# Designing a nanobody against a Polaribacter DUF6970 protein

The target is a DUF6970 domain-containing protein from Polaribacter.

Target sequence: MKLKTIFLLLIFVVFSCNDKNEVSLVCGVENPIEELAFLNEIKNNIDRIDCAGKSAIIQYIYKSEIVFEVNICDQIADGQTSVYNCSGEVVCTFGGIAGVNTCPDFDKLRTDKIILYGN

Starting nanobody, numbered sequentially along the chain: EVQLVESGGGLVQPGGSLTLSCAASGFDFSGVNMAWYRQAPGKKRELVAAIKTDGTAYYMDSVKGRFTISRDNAKNSVYLQMNSLRAEDTAVYYCARLRPNSFVIASWGQGTLVTVSS

The two are predicted to dock like this:
């Protein structure tokens, strides 16, 4: 009888903690597009710039890290796609006229695609 | 602190010329690409020209042959020479610092107004 009462209290404690703390954090924040300064500035610039093409900010997991692929509409012939870490540092660069690719495995290894912002 | 200060805007007649300047401070100017954007009243900002660290320049078709972007790394400055100005060139012109190894915008200047009118 005492064991059933303890078990019910443990279930409630575990359930309550897990339910209350089920908010997913990305780079230590709930909403990276609004709370990571570098992403917010990129989003605001997508909104500010007149561009015929499509732009997007896309979250992935890459080599066990959260990363953000930034696709800006191609206004420049030598344009490149950049992938950022949580600190706003570039970790991958693709494209441009020279065909640079500093992460040749990115396309095959990236997972958990989430479109954070588009157009 | 990063600062971009545009100057050289003003009122000019069609067919005239202006030179815009952007003085940069607070970052490694020689290590980043730079650009000029413009914003006409009631419109979004559009790219005008960009210049890489090595001096390679890019132009939108609307300004190609009339505008020249250049940089002087010793003076931490980027320039836009505008020739054969047209009414459609009327806008606030913004200097932009781009993110390292990228054409993604990192910061803007305050802008300088160019008015092309009779």
């Amino acid at each position: 009888m005492k064991l059933k009462t303890i078990f019910l209290l443990l279930i409630f404690v575990v359930f309550s903690c897990n339910d209350k703390n089920e908010v997913s954090l990305v780079c230590g924040v709930e909403n990276p597009i609004e709370e990571l300064a570098f992403l917010n500035e990129i989003k605001n610039n997508i909104d500010r710039i007149d561009c015929a093409g499509k732009s997007a900010i896309i979250q992935y997991i890459y080599k066990s890290e959260i990363v953000f692929e930034v696709n800006i509409c191609d206004q420049i012939a030598d344009g490149q796609t950049s992938v950022y870490n949580c600190s706003g540092e570039v970790v991958c660069t693709f494209g441009g006229i020279a065909g640079v690719n500093t992460c040749p495995d990115f396309d095959k290894l990236r997972t958990d695609k989430i479109i954070l912002y588009g157009n | 602190e990063v600062q971009l200060v545009e100057s050289g805007g003003g009122l000019v007649q069609p067919g005239g010329s202006l030179t815009l300047s952007c003085a940069a401070s607070g970052f490694d100017f020689s290590g980043v690409n730079m650009a000029w954007y413009r914003q006409a009243p009631g419109k979004k900002r559009e790219l005008v020209a960009a210049i890489k660290t090595d001096g390679t320049a890019y132009y939108m078709d609307s300004v190609k042959g009339r505008f020249t972007i250049s940089r002087d790394n010793a003076k931490n400055s980027v320039y836009l020479q505008m020739n054969s100005l047209r009414a459609e060139d009327t806008a606030v012109y913004y200097c932009a610092r781009l993110r390292p190894n990228s054409f993604v915008i990192a910061s803007w200047g305050q802008g300088t107004l160019v008015t092309v009118s009779s």

However plausible they seem, the structures and binding effects described here are computed predictions, not measurements.

## The CDR2 and CDR3 contact patches

Round 1 makes the substitution Tyr58Asp in the binder's CDR2, where the tyrosine lies against target Ile76 and Asp78 and hydrogen-bonds to the latter. Predicted binding is far weaker. The variant has no reliable modelled position, but a carboxylate so near target Asp78 would plausibly be repelled.

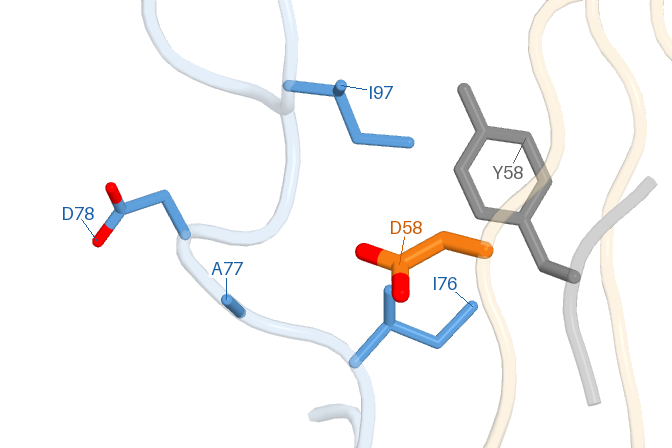
Tyr58Asp, with the old side chain in gray, the new in orange, and target Ile76, Ala77, Asp78 and Ile97 in blue. Dashes in these pictures mark polar contacts in a single prediction; the description keeps to bonds found in a majority of the models.

Round 2 tries Arg99Val in CDR3, replacing a side chain that rests on target Phe38 and Tyr84. The variant ranks far worse than the start. Its placement is uncertain, though a short, branched valine may be unable to reach those rings.

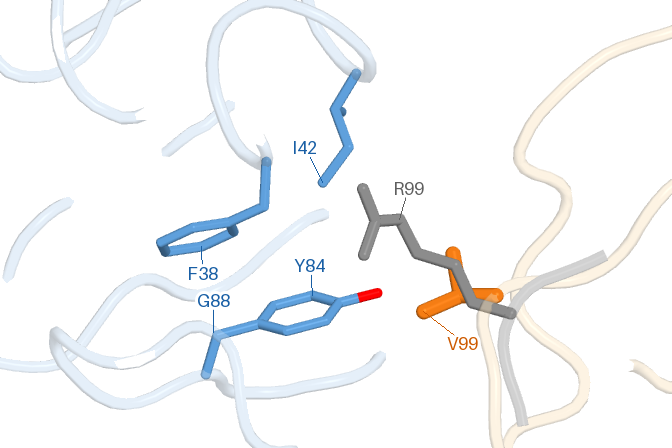
Arg99Val beside target Phe38, Ile42, Tyr84 and Gly88.

Round 3 pairs Tyr58Asn, facing target Ile76 and Asp78, with Val104Leu, where the valine touches target Ile42 and Val70. The pair is predicted to be strongly deleterious, so the starting sequence remains the working design. No dependable complex emerges, and the loss of the ring cannot be separated from the added bulk of leucine.

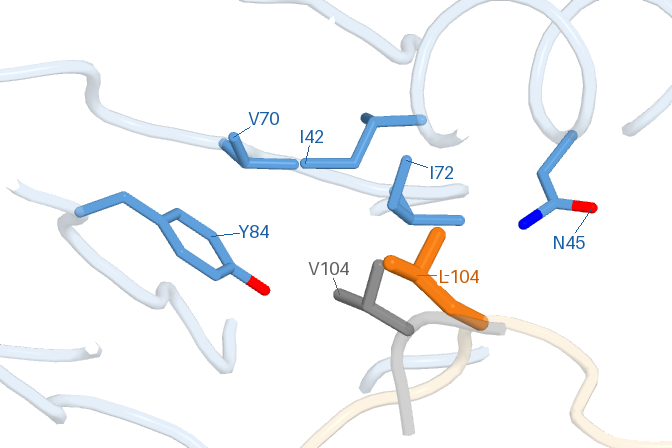
Val104Leu among target Ile42, Asn45, Val70, Ile72 and Tyr84.

Round 4 introduces Ile105Pro at a CDR3 residue that contacts target Asn45 and Ile49. It ranks better and becomes the working design. Pro105 still touches target Asn45, and the backbones of binder Pro105 and Ala106 now hydrogen-bond to that residue, while framework Arg45 picks up contact with target Ile49. Proline restricts backbone rotation and may hold the loop in a shape suited to these bonds.

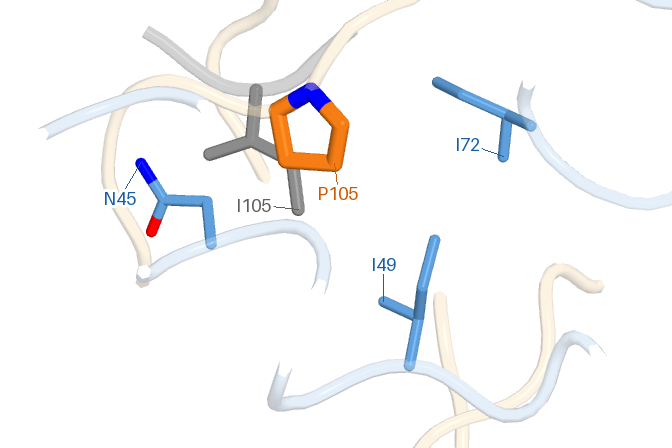
Ile105Pro with target Asn45, Ile49 and Ile72.

Round 5 combines Thr56Ile, Asn101Lys and Ser102Thr. In the binder, Thr56 has no lasting contact, Asn101 only grazes target Ser82, Val90 and Thr93, and Ser102 hydrogen-bonds to target Tyr84. The set is predicted to be beneficial, and all three are carried forward.

Ile56 likewise finds no steady partner, Lys101 brushes target Thr93, and Thr102 sits against target Ser82. Binder Phe103 gains target Ile97, while binder Tyr58 loses its packing against target Asp78 and binder Arg99 loses a hydrogen bond to the backbone of target Gly88. The loops seem to resettle, but no single substitution can take the credit.

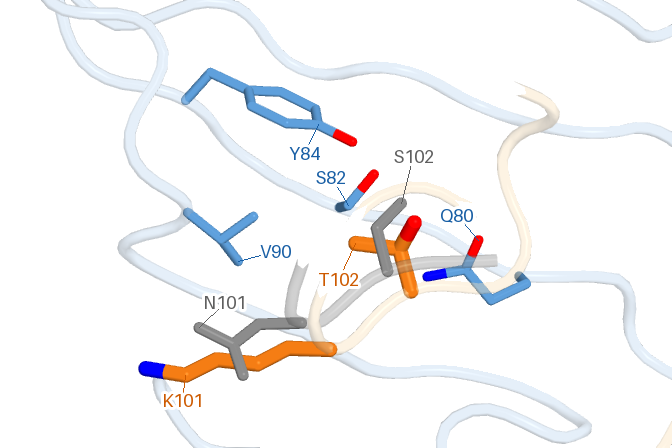
Ser102Thr and Asn101Lys near target Gln80, Ser82, Tyr84 and Val90.

## Facing the target's helix and its Ile76 loop

Round 6 brings together Tyr58His, Pro100Gln and Ser107Pro. The tyrosine now lies against target Ile76 and Ile97, whereas Pro100 only skims target Val90 and Ser107 target Asn45. The combination is expected to hurt badly. Without a trustworthy structure, either the more polar ring at 58 or the altered CDR3 backbone could be responsible.

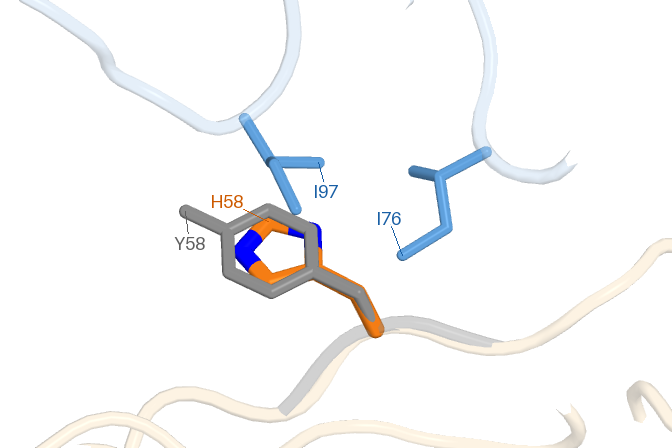
Tyr58His, with the variant laid onto the earlier design's pose, beside target Ile76 and Ile97.

Round 7 tests Arg99Phe. In the working design, the arginine forms a salt bridge with target Glu41 and touches target Ile42. Predicted binding is much weaker. Phe99 meets target Ile42 and Tyr84, and binder Glu46 comes close to the like-charged target Asp50. In this setting, the new packing apparently fails to repay the lost salt bridge.

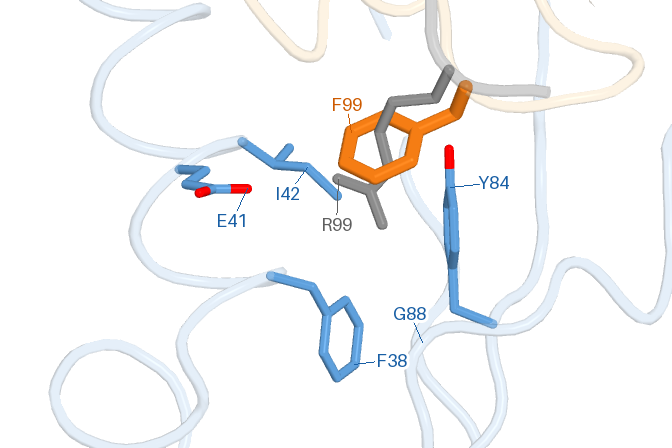
Arg99Phe among target Phe38, Glu41, Ile42 and Tyr84.

Round 8 couples Tyr58Phe, next to target Ile76 and Ile97, with Arg99Leu, next to target Glu41 and Ile42. The variant ranks far worse and cannot be placed with confidence. Leucine cannot keep the salt bridge, a possible cause, although the missing tyrosine hydroxyl may also matter.

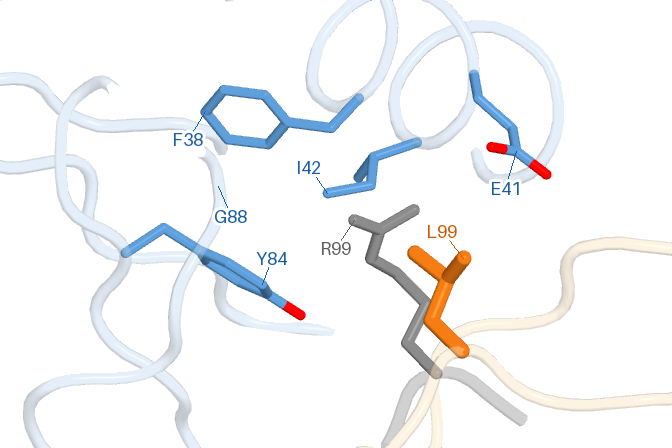
Arg99Leu facing target Phe38, Glu41, Ile42 and Tyr84.

Round 9 applies the reversion Pro105Ile. The proline at this stage touches target Ile49 and makes its backbone hydrogen bond to target Asn45. The change is predicted to destabilize the complex greatly. No clear binding arrangement appears, consistent with this version of the loop relying on proline's stiffness.

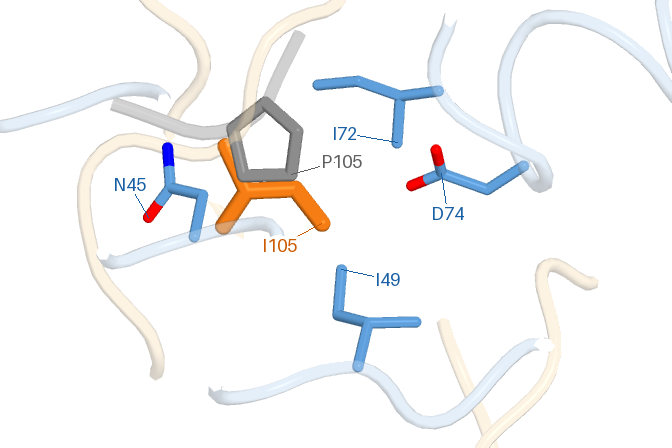
Pro105Ile with target Asn45, Ile49, Ile72 and Asp74.

In round 10, Tyr58Ser removes the ring that rests on target Ile76 and Ile97. The substitution is predicted to be neutral, and the working design keeps tyrosine. Ser58 still touches target Ile76, binder Lys52 takes up target Ile97, and binder Lys44 gains a salt bridge with target Asp47. These contacts may compensate for the ring, which suggests that charge contributes to aspartate's cost in round 1, although the backgrounds differ.

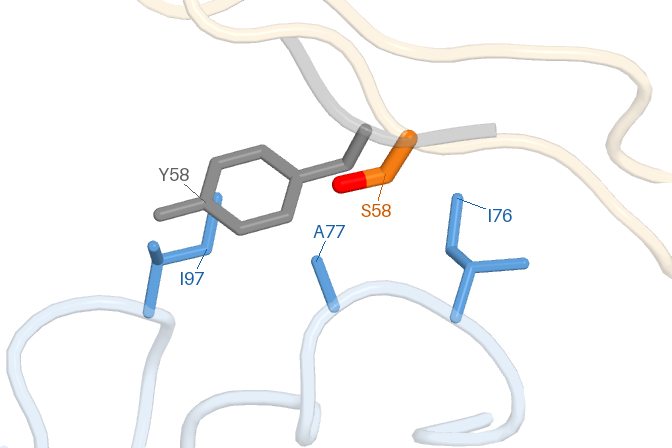
Tyr58Ser beside target Ile76, Ala77 and Ile97.

## Along the CDR3 loop

Round 11 makes Pro105Thr, again at the residue that engages target Asn45 and Ile49. It ranks far worse. The model offers no reliable contacts to inspect, but threonine lacks proline's ring and probably constrains the loop less.

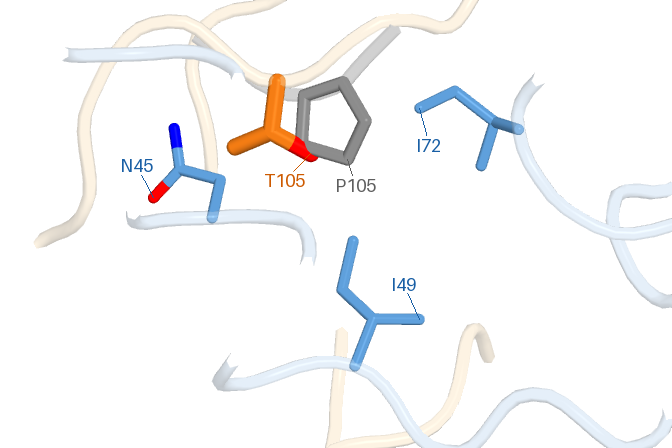
Pro105Thr near target Asn45, Ile49 and Ile72.

Round 12 restores three starting residues through Ile56Thr, Thr102Ser and Pro105Ile. Binder Ile56 has no steady partner, Thr102 touches target Ser82, and Pro105 meets target Asn45 and Ile49. Predicted binding is far weaker, and the complex is poorly defined. Since Pro105Ile does similar harm alone, it may be enough to explain the result, which says little about the other two substitutions.

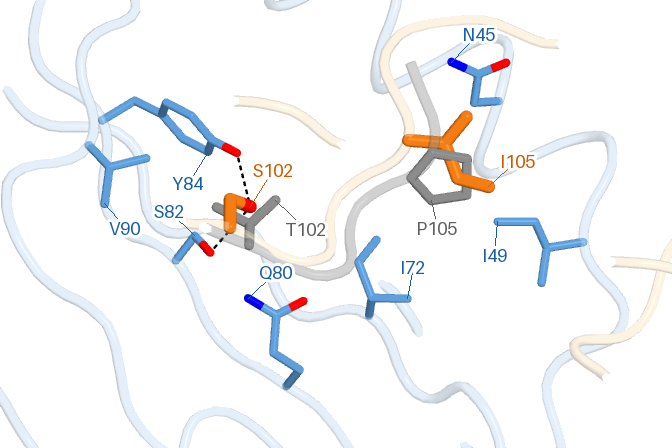
Thr102Ser and Pro105Ile with target residues including Asn45, Ile49, Ser82 and Tyr84.

Round 13 adds a hydroxyl, through Phe103Tyr, to a ring lying against target Gln80 and Ile97. This is expected to hurt and is not kept. Tyr103 retains target Ile97 and hydrogen-bonds through its backbone to target Gln80, while binder Lys44 pairs with target Asp47. These contacts do not explain the decline, though partly burying a polar group could carry a cost.

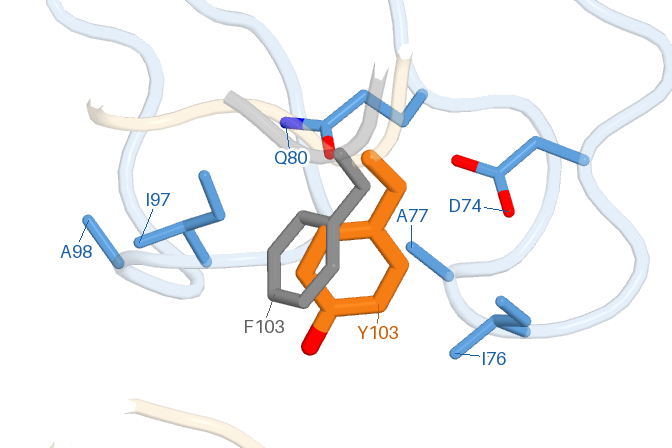
Phe103Tyr among target Asp74, Ile76, Gln80 and Ile97.

Round 14 joins Pro105Thr with Ala106His. Both original residues hydrogen-bond through the backbone to target Asn45, and the proline also touches target Ile49. The pair is predicted to be highly deleterious. Both bonds survive, but Thr105 leans on target Asn45 instead of Ile49. The hydrogen bonds alone thus seem insufficient, and lost stiffness, lost hydrophobic contact or the larger histidine may each play a part.

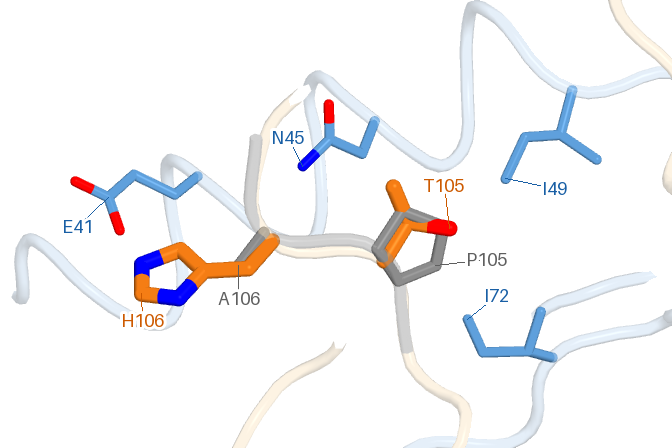
Pro105Thr and Ala106His beside target Glu41, Asn45, Ile49 and Ile72.

Round 15 combines Arg99Phe and Pro105Ile. The arginine pairs with target Glu41 and touches target Ile42, while the proline engages target Asn45 and Ile49. The variant ranks better and becomes the working design, although each substitution alone ranks far worse in the same background.

Phe99 now lies against target Phe38 as well as Ile42 and Tyr84, and Ile105 against target Asn45 and Ile49. Binder Val104 gains target Val70, and binder Trp108 gains target Asn45. In exchange, binder Tyr58, Met60 and Thr102 lose target Ile97, Gln75 and Ser82, respectively, and binder Glu46 approaches target Asp50. One reading is that the loop has two workable arrangements: proline supports the one with a salt bridge, while isoleucine lets phenylalanine settle fully into the hydrophobic patch.

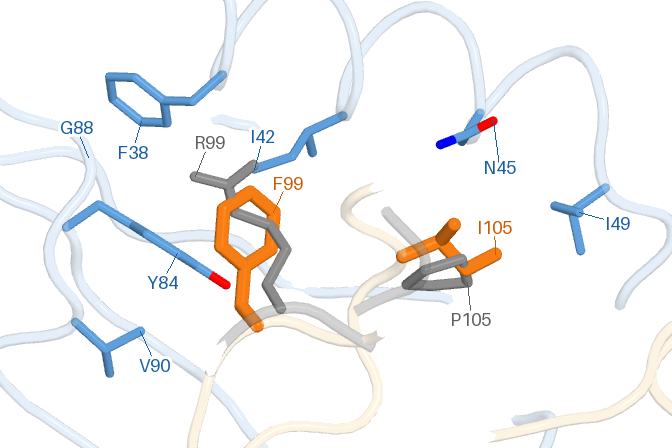
Arg99Phe and Pro105Ile with target Phe38, Ile42, Asn45, Ile49 and Tyr84.

Round 16 tries Phe99Leu with Lys101Gly. The phenylalanine contacts target Phe38, Ile42 and Tyr84, and the lysine's backbone hydrogen-bonds to target Gln80. The pair is predicted to destabilize the complex severely and is set aside. No convincing structure results. Leucine may cover the aromatic patch poorly and glycine may loosen the loop, but their effects are not separated.

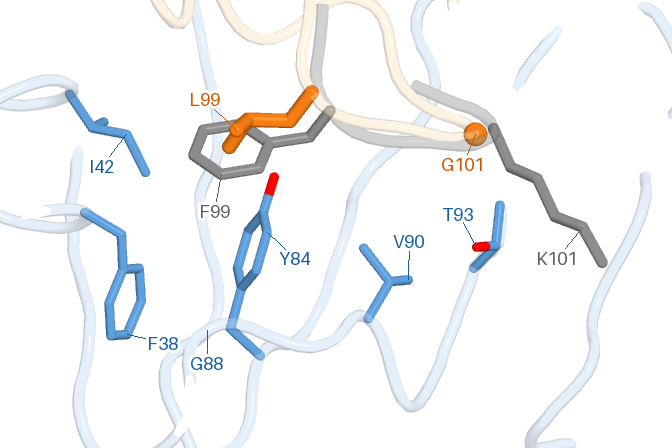
Phe99Leu and Lys101Gly near target Phe38, Ile42, Tyr84 and Val90.

## The interface as a whole

The best design is that of round 15, which ranks far better than the start and has a confidently predicted interface. It carries Thr56Ile, Arg99Phe, Asn101Lys and Ser102Thr, with position 105 back at isoleucine.

Final sequence: EVQLVESGGGLVQPGGSLTLSCAASGFDFSGVNMAWYRQAPGKKRELVAAIKTDGIAYYMDSVKGRFTISRDNAKNSVYLQMNSLRAEDTAVYYCARLFPKTFVIASWGQGTLVTVSS

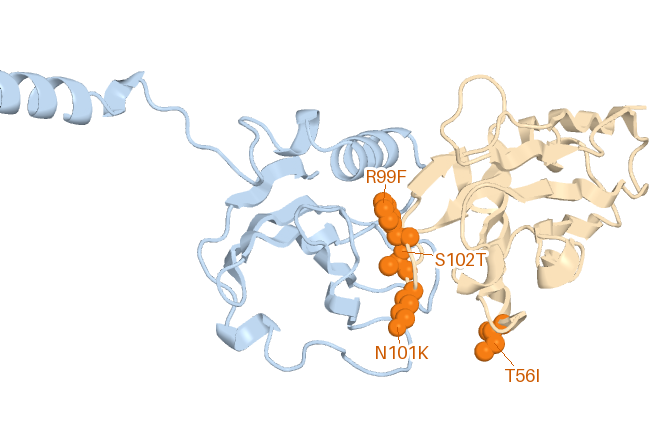
The final complex, with the target in pale blue, the binder in pale orange and side chains that differ from the start as orange spheres.

The predictions favor a binder with a hydrophobic CDR3 face: Phe99 on target Phe38, Ile42 and Tyr84; Phe103 on target Ile76; Val104 on target Ile42, Val70 and Ile72; and Ile105 on target Asn45 and Ile49. Positions 99 and 105 are best chosen together, with phenylalanine and isoleucine ranking above arginine and proline. Binder Ile56, Lys101 and Thr102 are supported only as a group.

The framework supplies further contacts, untested by substitution. Binder Lys44 and Arg45 hydrogen-bond to the target backbone at Asp47, Arg48 and Asp50, while binder Tyr37, Leu47 and Trp108 cover surface around target Asn45, Ile49, Gln75 and Ile76. In CDR2, position 58 accepts tyrosine or, in the one background tested, serine against target Ile76.

The predictions argue against aspartate at binder position 58, valine at 99, tyrosine at 103 and threonine at 105. Leucine at 99 is also suspect, though it appears only in combinations. Once positions 99 and 105 form a favored pair, changing either alone is expected to weaken binding.